Here is our target, the bacterial UPF0235 protein FVE67_08905: MSAIKPHPEGTLLRIHVQPKARRTELAGSHGEALKIRVAAPALEGRANRALLEFLAQTLDLKKADLELLSGERSREKTVLIRGVSPEEVSRRLDLR

And here is the 77-residue minibinder we start from: MRKYRRARRLLRELGRTGGPEAREAYREARRVVEALGLSREQREAIYEAMNEMYQERDPRSPRGRAVLRLLRRLAAQ

Predicted structure:
């Protein structure tokens, strides 16, 4: 999947965020990104925090293992996932 | 300044470096870039360029070239 790429410190994940959703969930693909619905408004970083919390829980990682590298104020985001290979990320997200 | 020239050198090395050595090269490049006092948007552009250079194993990618050119101009001041 083109959304999951190798990175020197682990894995790079490209995400298209849909804020103001009823629940936070994986929602398939959006172009070359993984689409994630986020149950939070796109306001003052709330969607960003909810996204990172969701990813930490889903991947069974600490929030400290995740970093929003780009897209602070954009729906198109890039998250660094430290210490986990692209293959393992794909497996933990239950992606084929 | 020397920091800009160092940042350029480290980014070029990142585009050529793989495996365990790439992690150390990336960390050093990040430290140098973050010390430059750039805006969040500028740092994000550089991080994306670093990702592209690493993934393509080529410092001459479009984003990579743009960032290296910017850093060269800053180093000449």
């Amino acid at each position: 999947m083109s959304a999951i790429k190798p990175h020197p410190e682990g894995t790079l994940l490209r995400i298209h965020v849909q804020p103001k959703a009823r629940r936070t969930e994986l929602a398939g693909s959006h172009g070359e990104a993984l689409k994630i619905r986020v149950a939070a408004p796109a306001l003052e970083g709330r969607a960003n925090r909810a996204l990172l919390e969701f990813l930490a829980q889903t991947l069974d990682l600490k929030k400290a293992d995740l970093e929003l590298l780009s897209g602070e104020r954009s729906r198109e985001k890039t998250v660094l996932i430290r210490g986990v290979s692209p293959e393992e990320v794909s497996r933990r997200l239950d992606l084929r | 300044m020397r920091k800009y020239r160092r940042a350029r050198r480290l980014l070029r090395e990142l585009g050529r470096t793989g495996g365990p050595e790439a992690r150390e090269a990336y960390r050093e490049a990040r430290r140098v870039v973050e010390a430059l006092g750039l805006s969040r948007e500028q740092r994000e552009a550089i991080y994306e360029a670093m990702n592209e250079m690493y993934q393509e194993r080529d410092p001459r990618s479009p984003r990579g070239r743009a960032v290296l050119r910017l850093l060269r101009r800053l180093a000449a001041q």

The site spans several target strands and their loops. On one side, target residues K5, P6, H7, P8, E9 and L12 offer rings and aliphatic surface, flanked by charges. On the other lie the target's R14, T78 and the stretch from E67 to E72. The binder meets them with helices 2 and 3. Every structure and outcome we discuss is a prediction, with no measured affinity behind it.

## Step 1: Along helix 3

We begin with the binder replacements E44D, E48Q and Q55F, and predicted binding is far weaker. In the starting design, E44 hydrogen-bonds to the backbone of target G71 and E72, E48 forms a salt bridge with target R14, and Q55 rests against target K5. The variant cannot be placed reliably, so we have no new contacts to compare.

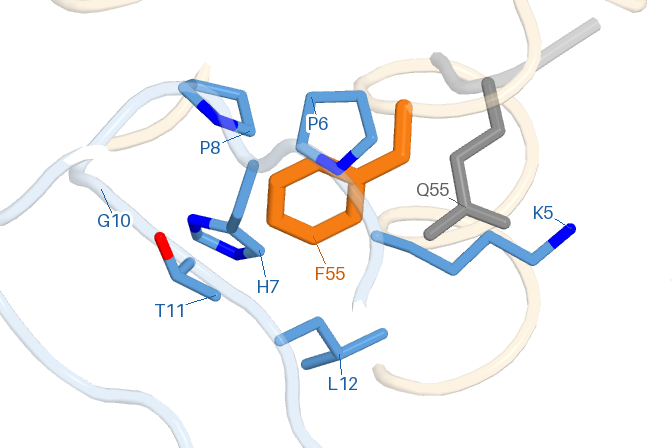
Q55F, overlaid on the earlier pose near target K5, P6 and L12, with the old side chain gray, the new one orange and the target blue. Each close-up shows one of several predicted models, with close polar atoms joined by dashes; the discussion ignores those that don't recur across predictions.

## Step 2: Hydroxyls and an acid

From the start again, we try A22S, R40Y, Y47E and Q55Y, which rank far lower. No dependable binding arrangement emerges. Plausibly, it hurts to remove R40's salt bridge to target E72 while putting a charge where Y47 covered the target's hydrophobic L69.

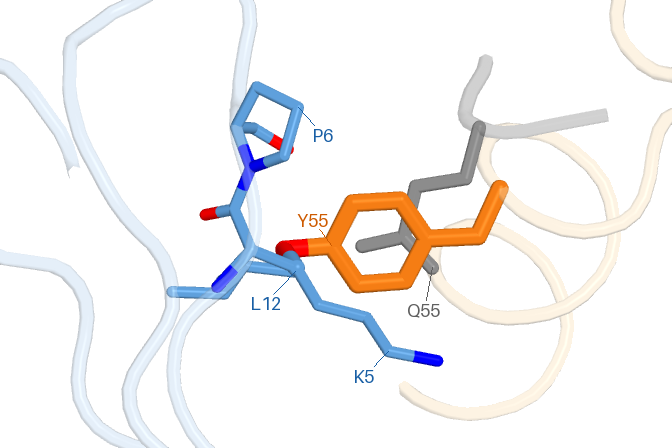
Q55Y beside target K5, P6 and L12.

## Step 3: Around target P8 and E9

A22L, R27G and Y54F come out far behind in the prediction, with an uncertain placement. Glycine cannot reproduce R27's salt bridge to target E9 and may loosen helix 2. Both A22 and Y54 touched target P8, so either of their replacements could also contribute.

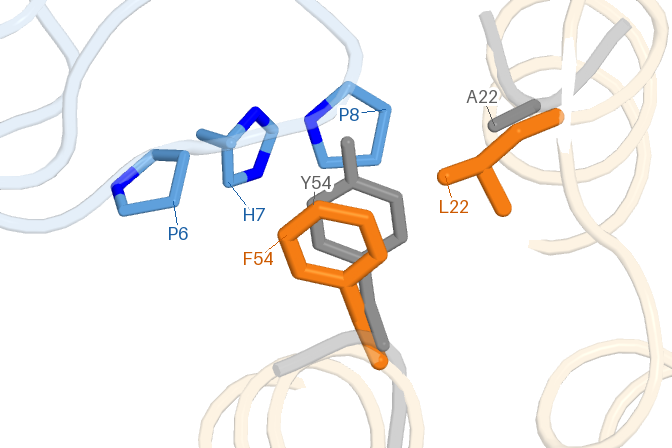
Y54F and A22L with target P6, H7 and P8.

## Step 4: Positions 51, 54 and 55

Next come N51M, Y54W and Q55H, and the predicted effect is positive. N51 hydrogen-bonded to target H7 and touched L12; methionine gives up that bond but lies against target H7, P8 and L12. Tryptophan covers target P6, H7 and P8, as tyrosine did, with a larger ring system. Histidine keeps the contact with target K5 and adds a hydrogen bond to the backbone of P6.

Fuller coverage of this patch is a likely explanation, though we cannot divide the credit. All three replacements are carried forward in the current lead.

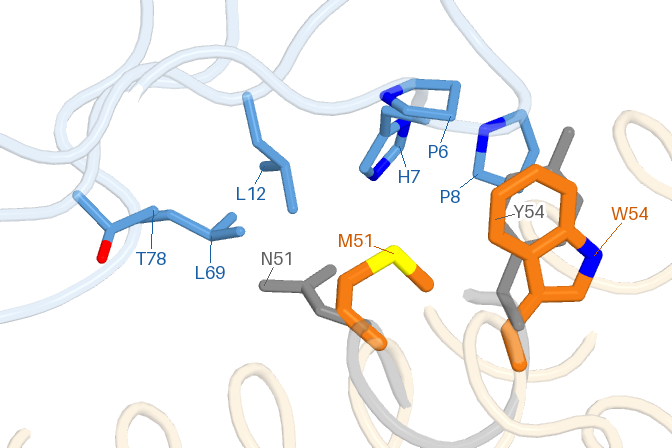
N51M and Y54W among target P6, H7, P8 and L12.

## Step 5: The middle of helix 3

Y47W, E48Y and M51L are computed to be strongly unfavorable, and the new contacts are unresolved. In the current lead, E48 pairs with target R14 and hydrogen-bonds to target S70 and T78. A bulky, neutral tyrosine probably suits that polar cluster poorly, although its two companions may matter too.

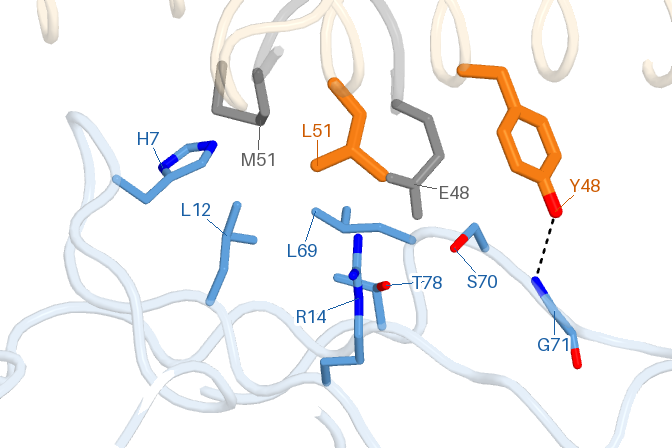
M51L and E48Y near target H7, L12, R14 and S70.

## Step 6: Redistributing the rings

With Y26Q, R30Y and W54V, the design ranks far below the current lead and finds no convincing position. Y26 and W54 both lay against target H7 and P8, while R30 paired with target E67. Removing two rings and a salt bridge presumably leaves too little to hold.

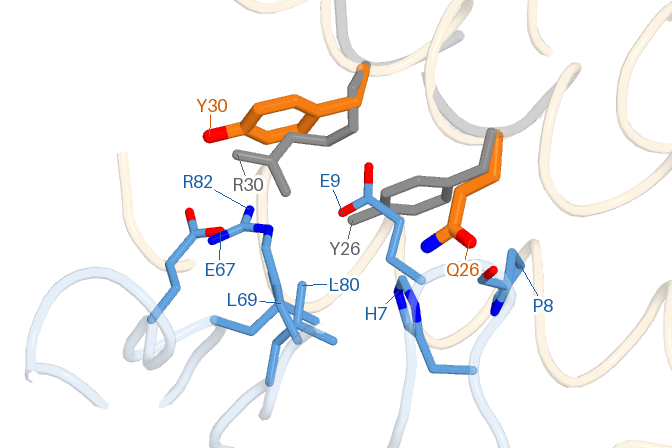
Y26Q and R30Y, overlaid on the earlier pose, with target H7, P8, E9 and E67.

## Step 7: Acids to arginines

Now take E44R, Y47F, E48R and W54Y: predicted binding is much weaker, with no trustworthy geometry. E44 sits near target E72, so a positive charge there might seem attractive. But E44 also hydrogen-bonds to that loop's backbone, and arginine at 48 would face the target's R14, probably turning attraction into repulsion.

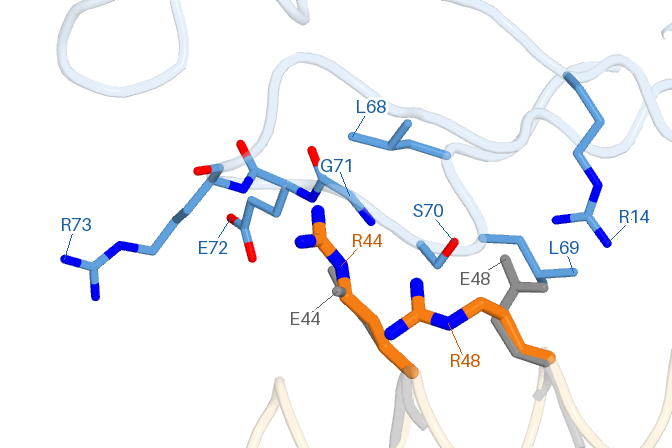
E48R and E44R, overlaid on the earlier pose, near target R14, S70 and E72.

## Step 8: Helices 3 and 4

For W54Y, H55Q and V67I, the predicted effect is strongly negative. Glutamine preserves histidine's contacts, and binder position 67 still has no steady target contact. Tyrosine, however, loses touch with target P6. Farther away, R40 and E44 lose hydrogen bonds to the backbone of target L68 and E72, respectively, suggesting that helix 3 sits a little differently.

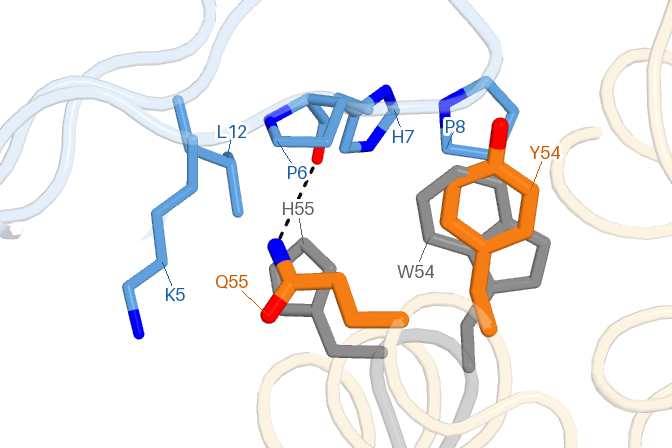
W54Y and H55Q alongside target K5, P6, H7 and P8.

## Step 9: Moving the acids

A22E, Y26F, R27E and E48L together rank far lower, without a settled binding mode. R27 and E48 formed salt bridges to target E9 and R14. We would expect the first pair to become repulsive, while leucine offers the second no charge at all.

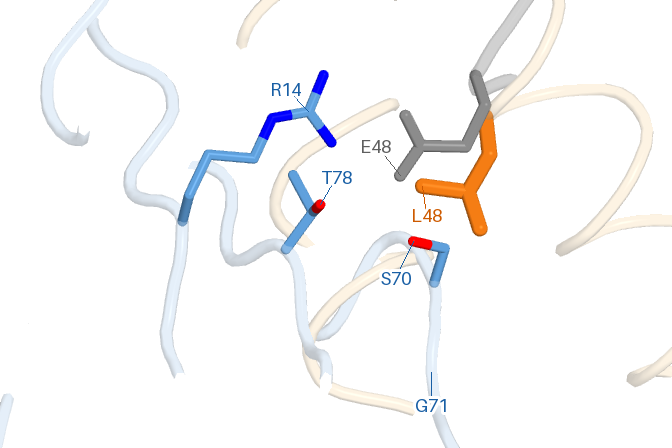
E48L, overlaid on the earlier pose, facing target R14, S70 and T78.

## Step 10: Positions 26, 30 and 48

The prediction puts Y26E, R30E and E48S far behind, and leaves their contacts uncertain. Glutamate at 30 could relieve R30's proximity to the positive target R82, but sacrifices its pairing with target E67. Meanwhile, position 26 trades a ring for an acid near target E9, and serine cannot replace E48's salt bridge.

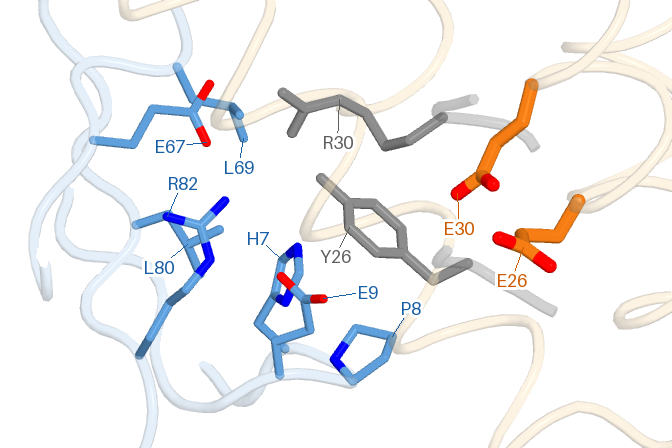
Y26E and R30E, overlaid on the earlier pose, near target E9, E67 and R82.

## Step 11: Phenylalanines on helix 2

We turn to P20F, A22F, W54Y and H55Q, a set computed to be very unfavorable. P20 had no steady partner, whereas the small A22 sat against target P8, where phenylalanine might be crowded. Without a reliable model of the complex, that remains a guess.

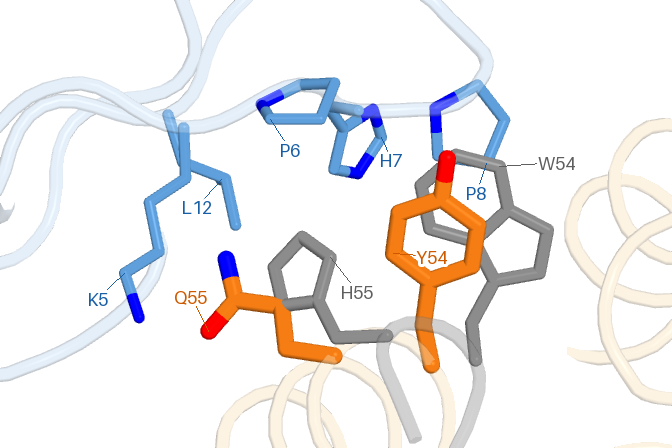
W54Y and H55Q with target K5, P6, P8 and L12.

## Step 12: Side-chain length

Predicted binding with A22L, E48D and W54Y is far weaker. Leucine still touches target P8, and tyrosine keeps tryptophan's partners. Aspartate retains the hydrogen bond to target S70 but loses the one to T78 and the salt bridge to R14. It is just one methylene shorter than glutamate, which suggests that reach matters here as well as charge.

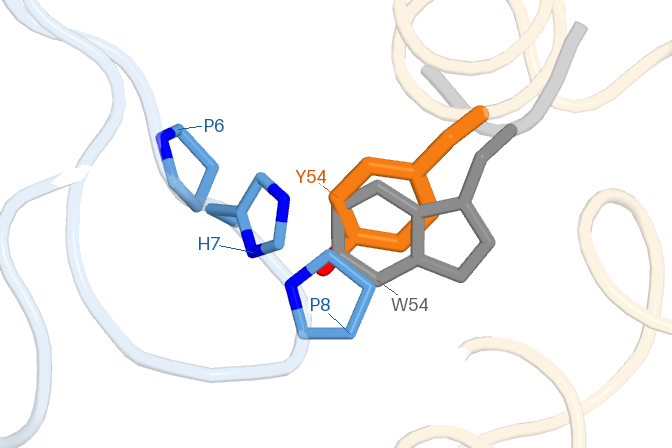
W54Y against target P6, H7 and P8.

## Step 13: Three rings and an arginine

R23F, Y47F, E48R and W54Y rank much lower, and the binder's placement is unclear. R23 only grazed target P8 and E9, so it had little contact to lose. The other replacements recur from step 7, and repulsion between binder R48 and target R14 is again a suspect.

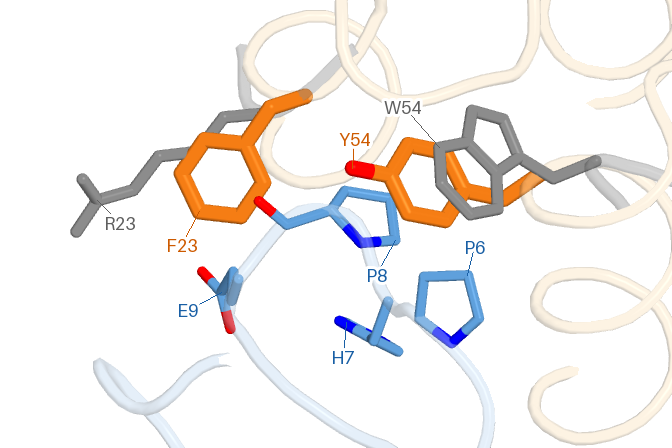
R23F and W54Y, overlaid on the earlier pose, with target P6 through E9.

## Step 14: Related side chains

The predicted effect of Y47F, M51L and W54Y is large and negative. Phenylalanine only brushes target L69, where Y47 made firm contact; leucine misses target P8; and tyrosine misses target P6. Binder A22 also leaves target P8, and R40 loses its hydrogen bond to target L68. Several small losses seem to add up.

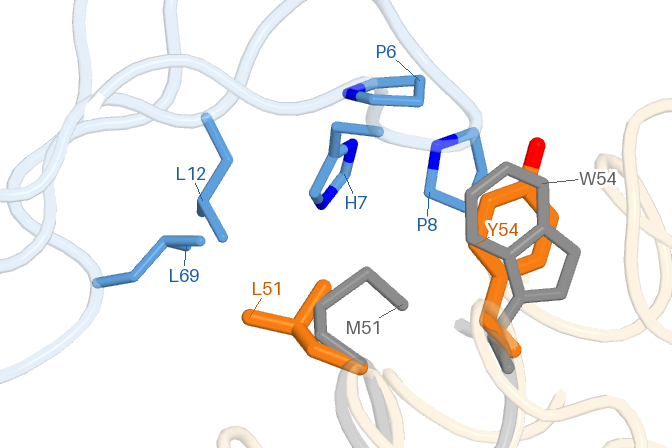
M51L and W54Y near target P6, H7, P8 and L12.

## Step 15: Across three helices

Y4F, V32A, M51N and W54Y come out behind in the prediction. Binder positions 4 and 32 have no steady target contact before or after. Of methionine's partners, asparagine keeps only target L12, while tyrosine loses target P6 and R40 no longer rests on target E72. This supports M51 and W54 as a pair without separating them.

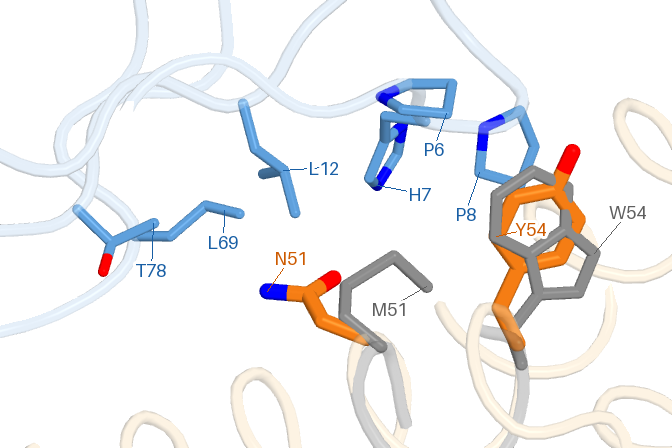
M51N and W54Y beside target P6, H7, P8 and L12.

## Step 16: A loop and two helices

G18S, M53I, E56K and V67A are computed to be favorable. None of these binder positions touches the target consistently, before or after, so the contacts do not explain the gain. An effect on the binder's own fold is possible. All four replacements join the current lead.

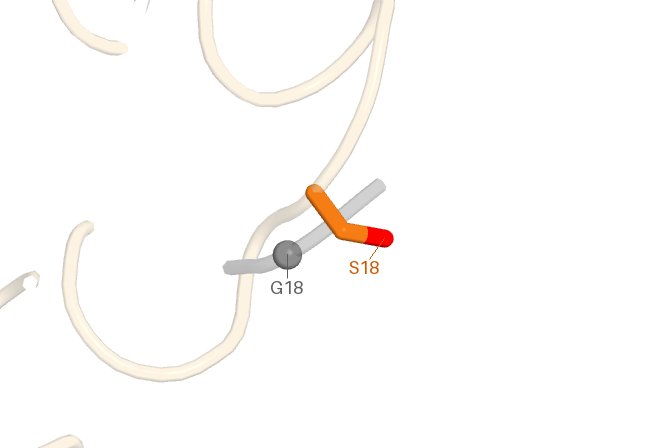
G18S, with no target residue close enough to draw.

## Step 17: Aliphatics and a glycine

On that background, R23L, Y26V, Y47M and M51G rank far lower. Leucine touches target E9 and methionine keeps target L69. But valine loses Y26's hydrogen bond and packing with target H7, and glycine scarcely reaches target H7 or L12. The salt bridge to target E9 passes from R27 to R30, and H55 trades its hydrogen bond to target P6 for simple contact. Uncovering target H7 may be the main cost.

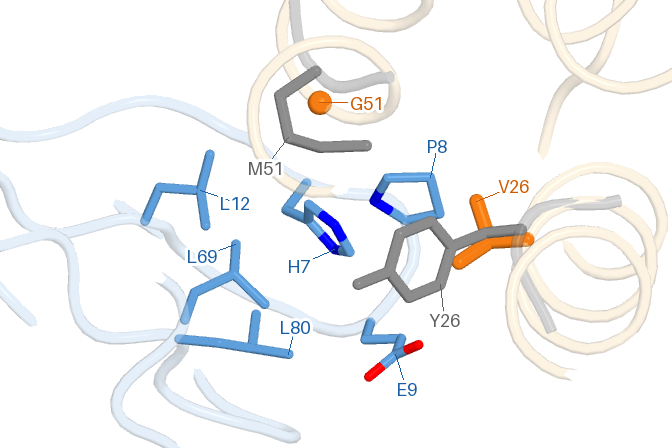
Y26V and M51G around target H7, P8, E9 and L12.

## Step 18: Two pairs of positions

With R27N, R30S, W54T and H55L, predicted binding is much weaker, and no clear arrangement appears. These side chains cannot supply the salt bridges to target E9 and E67, the ring over target P8, or histidine's hydrogen bonding. Any of those losses could matter.

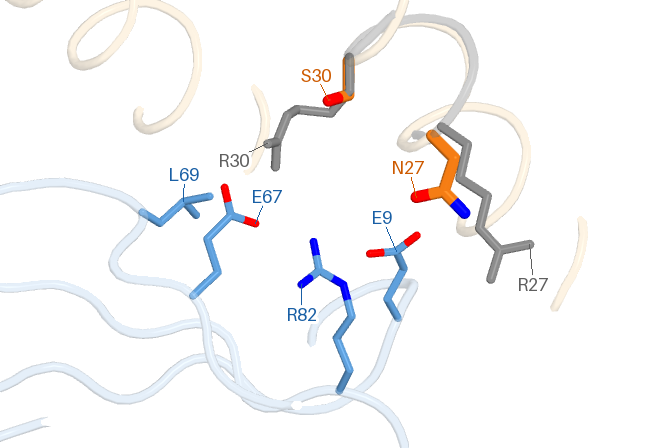
R27N and R30S, overlaid on the earlier pose, near target E9, E67 and R82.

## Step 19: A leucine and three arginines

Y26L, E44R, Y47R and M51R fall far behind in the prediction. The new contacts cannot be assigned with confidence. Y47 and M51 covered the target's L69 and L12, and charged arginines are probably poor partners for those nonpolar surfaces.

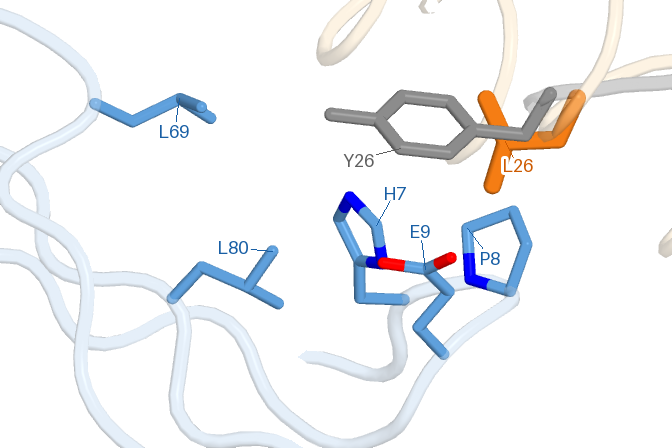
Y26L, overlaid on the earlier pose, with target H7, P8 and E9.

## What this target wants

The best design is the one from step 16, carrying G18S, N51M, M53I, Y54W, Q55H, E56K and V67A. It ranks far higher than the start, and its interface is predicted with confidence.

Here is its sequence: MRKYRRARRLLRELGRTSGPEAREAYREARRVVEALGLSREQREAIYEAMMEIWHKRDPRSPRGRAALRLLRRLAAQ

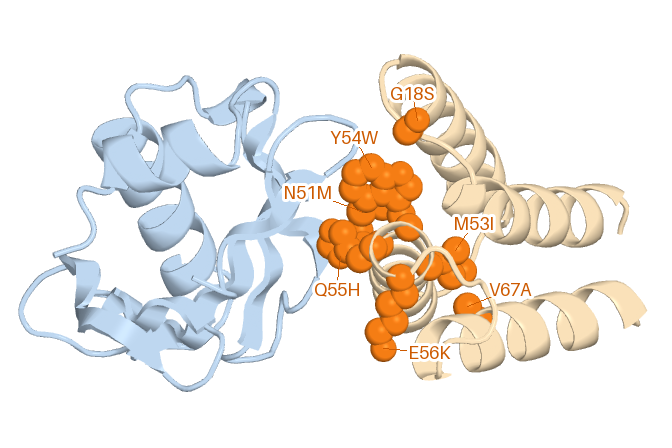
The final complex, with the target pale blue, the binder pale orange and side chains that differ from the start as orange spheres.

The predictions favor broad coverage of the target's P6, H7, P8 and L12. The binder supplies it with aromatic Y26 and W54, flexible, nonpolar M51 and small A22, while H55 touches target K5 and hydrogen-bonds to the backbone of P6. Nearby, binder Y47 covers target L69.

They also favor polar partners with the appropriate charge and length. Glutamate at 48 reaches target R14, S70 and T78, and every variant that replaces it ranks far lower. Glutamate at 44 engages the backbone of target G71 and E72. Arginines at 27, 30 and 40 pair with target E9, E67 and E72.

Because replacements always come in groups, these preferences are inferences. With that caution, the predictions argue against shortening, neutralizing or reversing the acid at 48, removing the rings at 26 and 54, shrinking position 51, giving up the paired arginines, or placing charges over the target's leucines.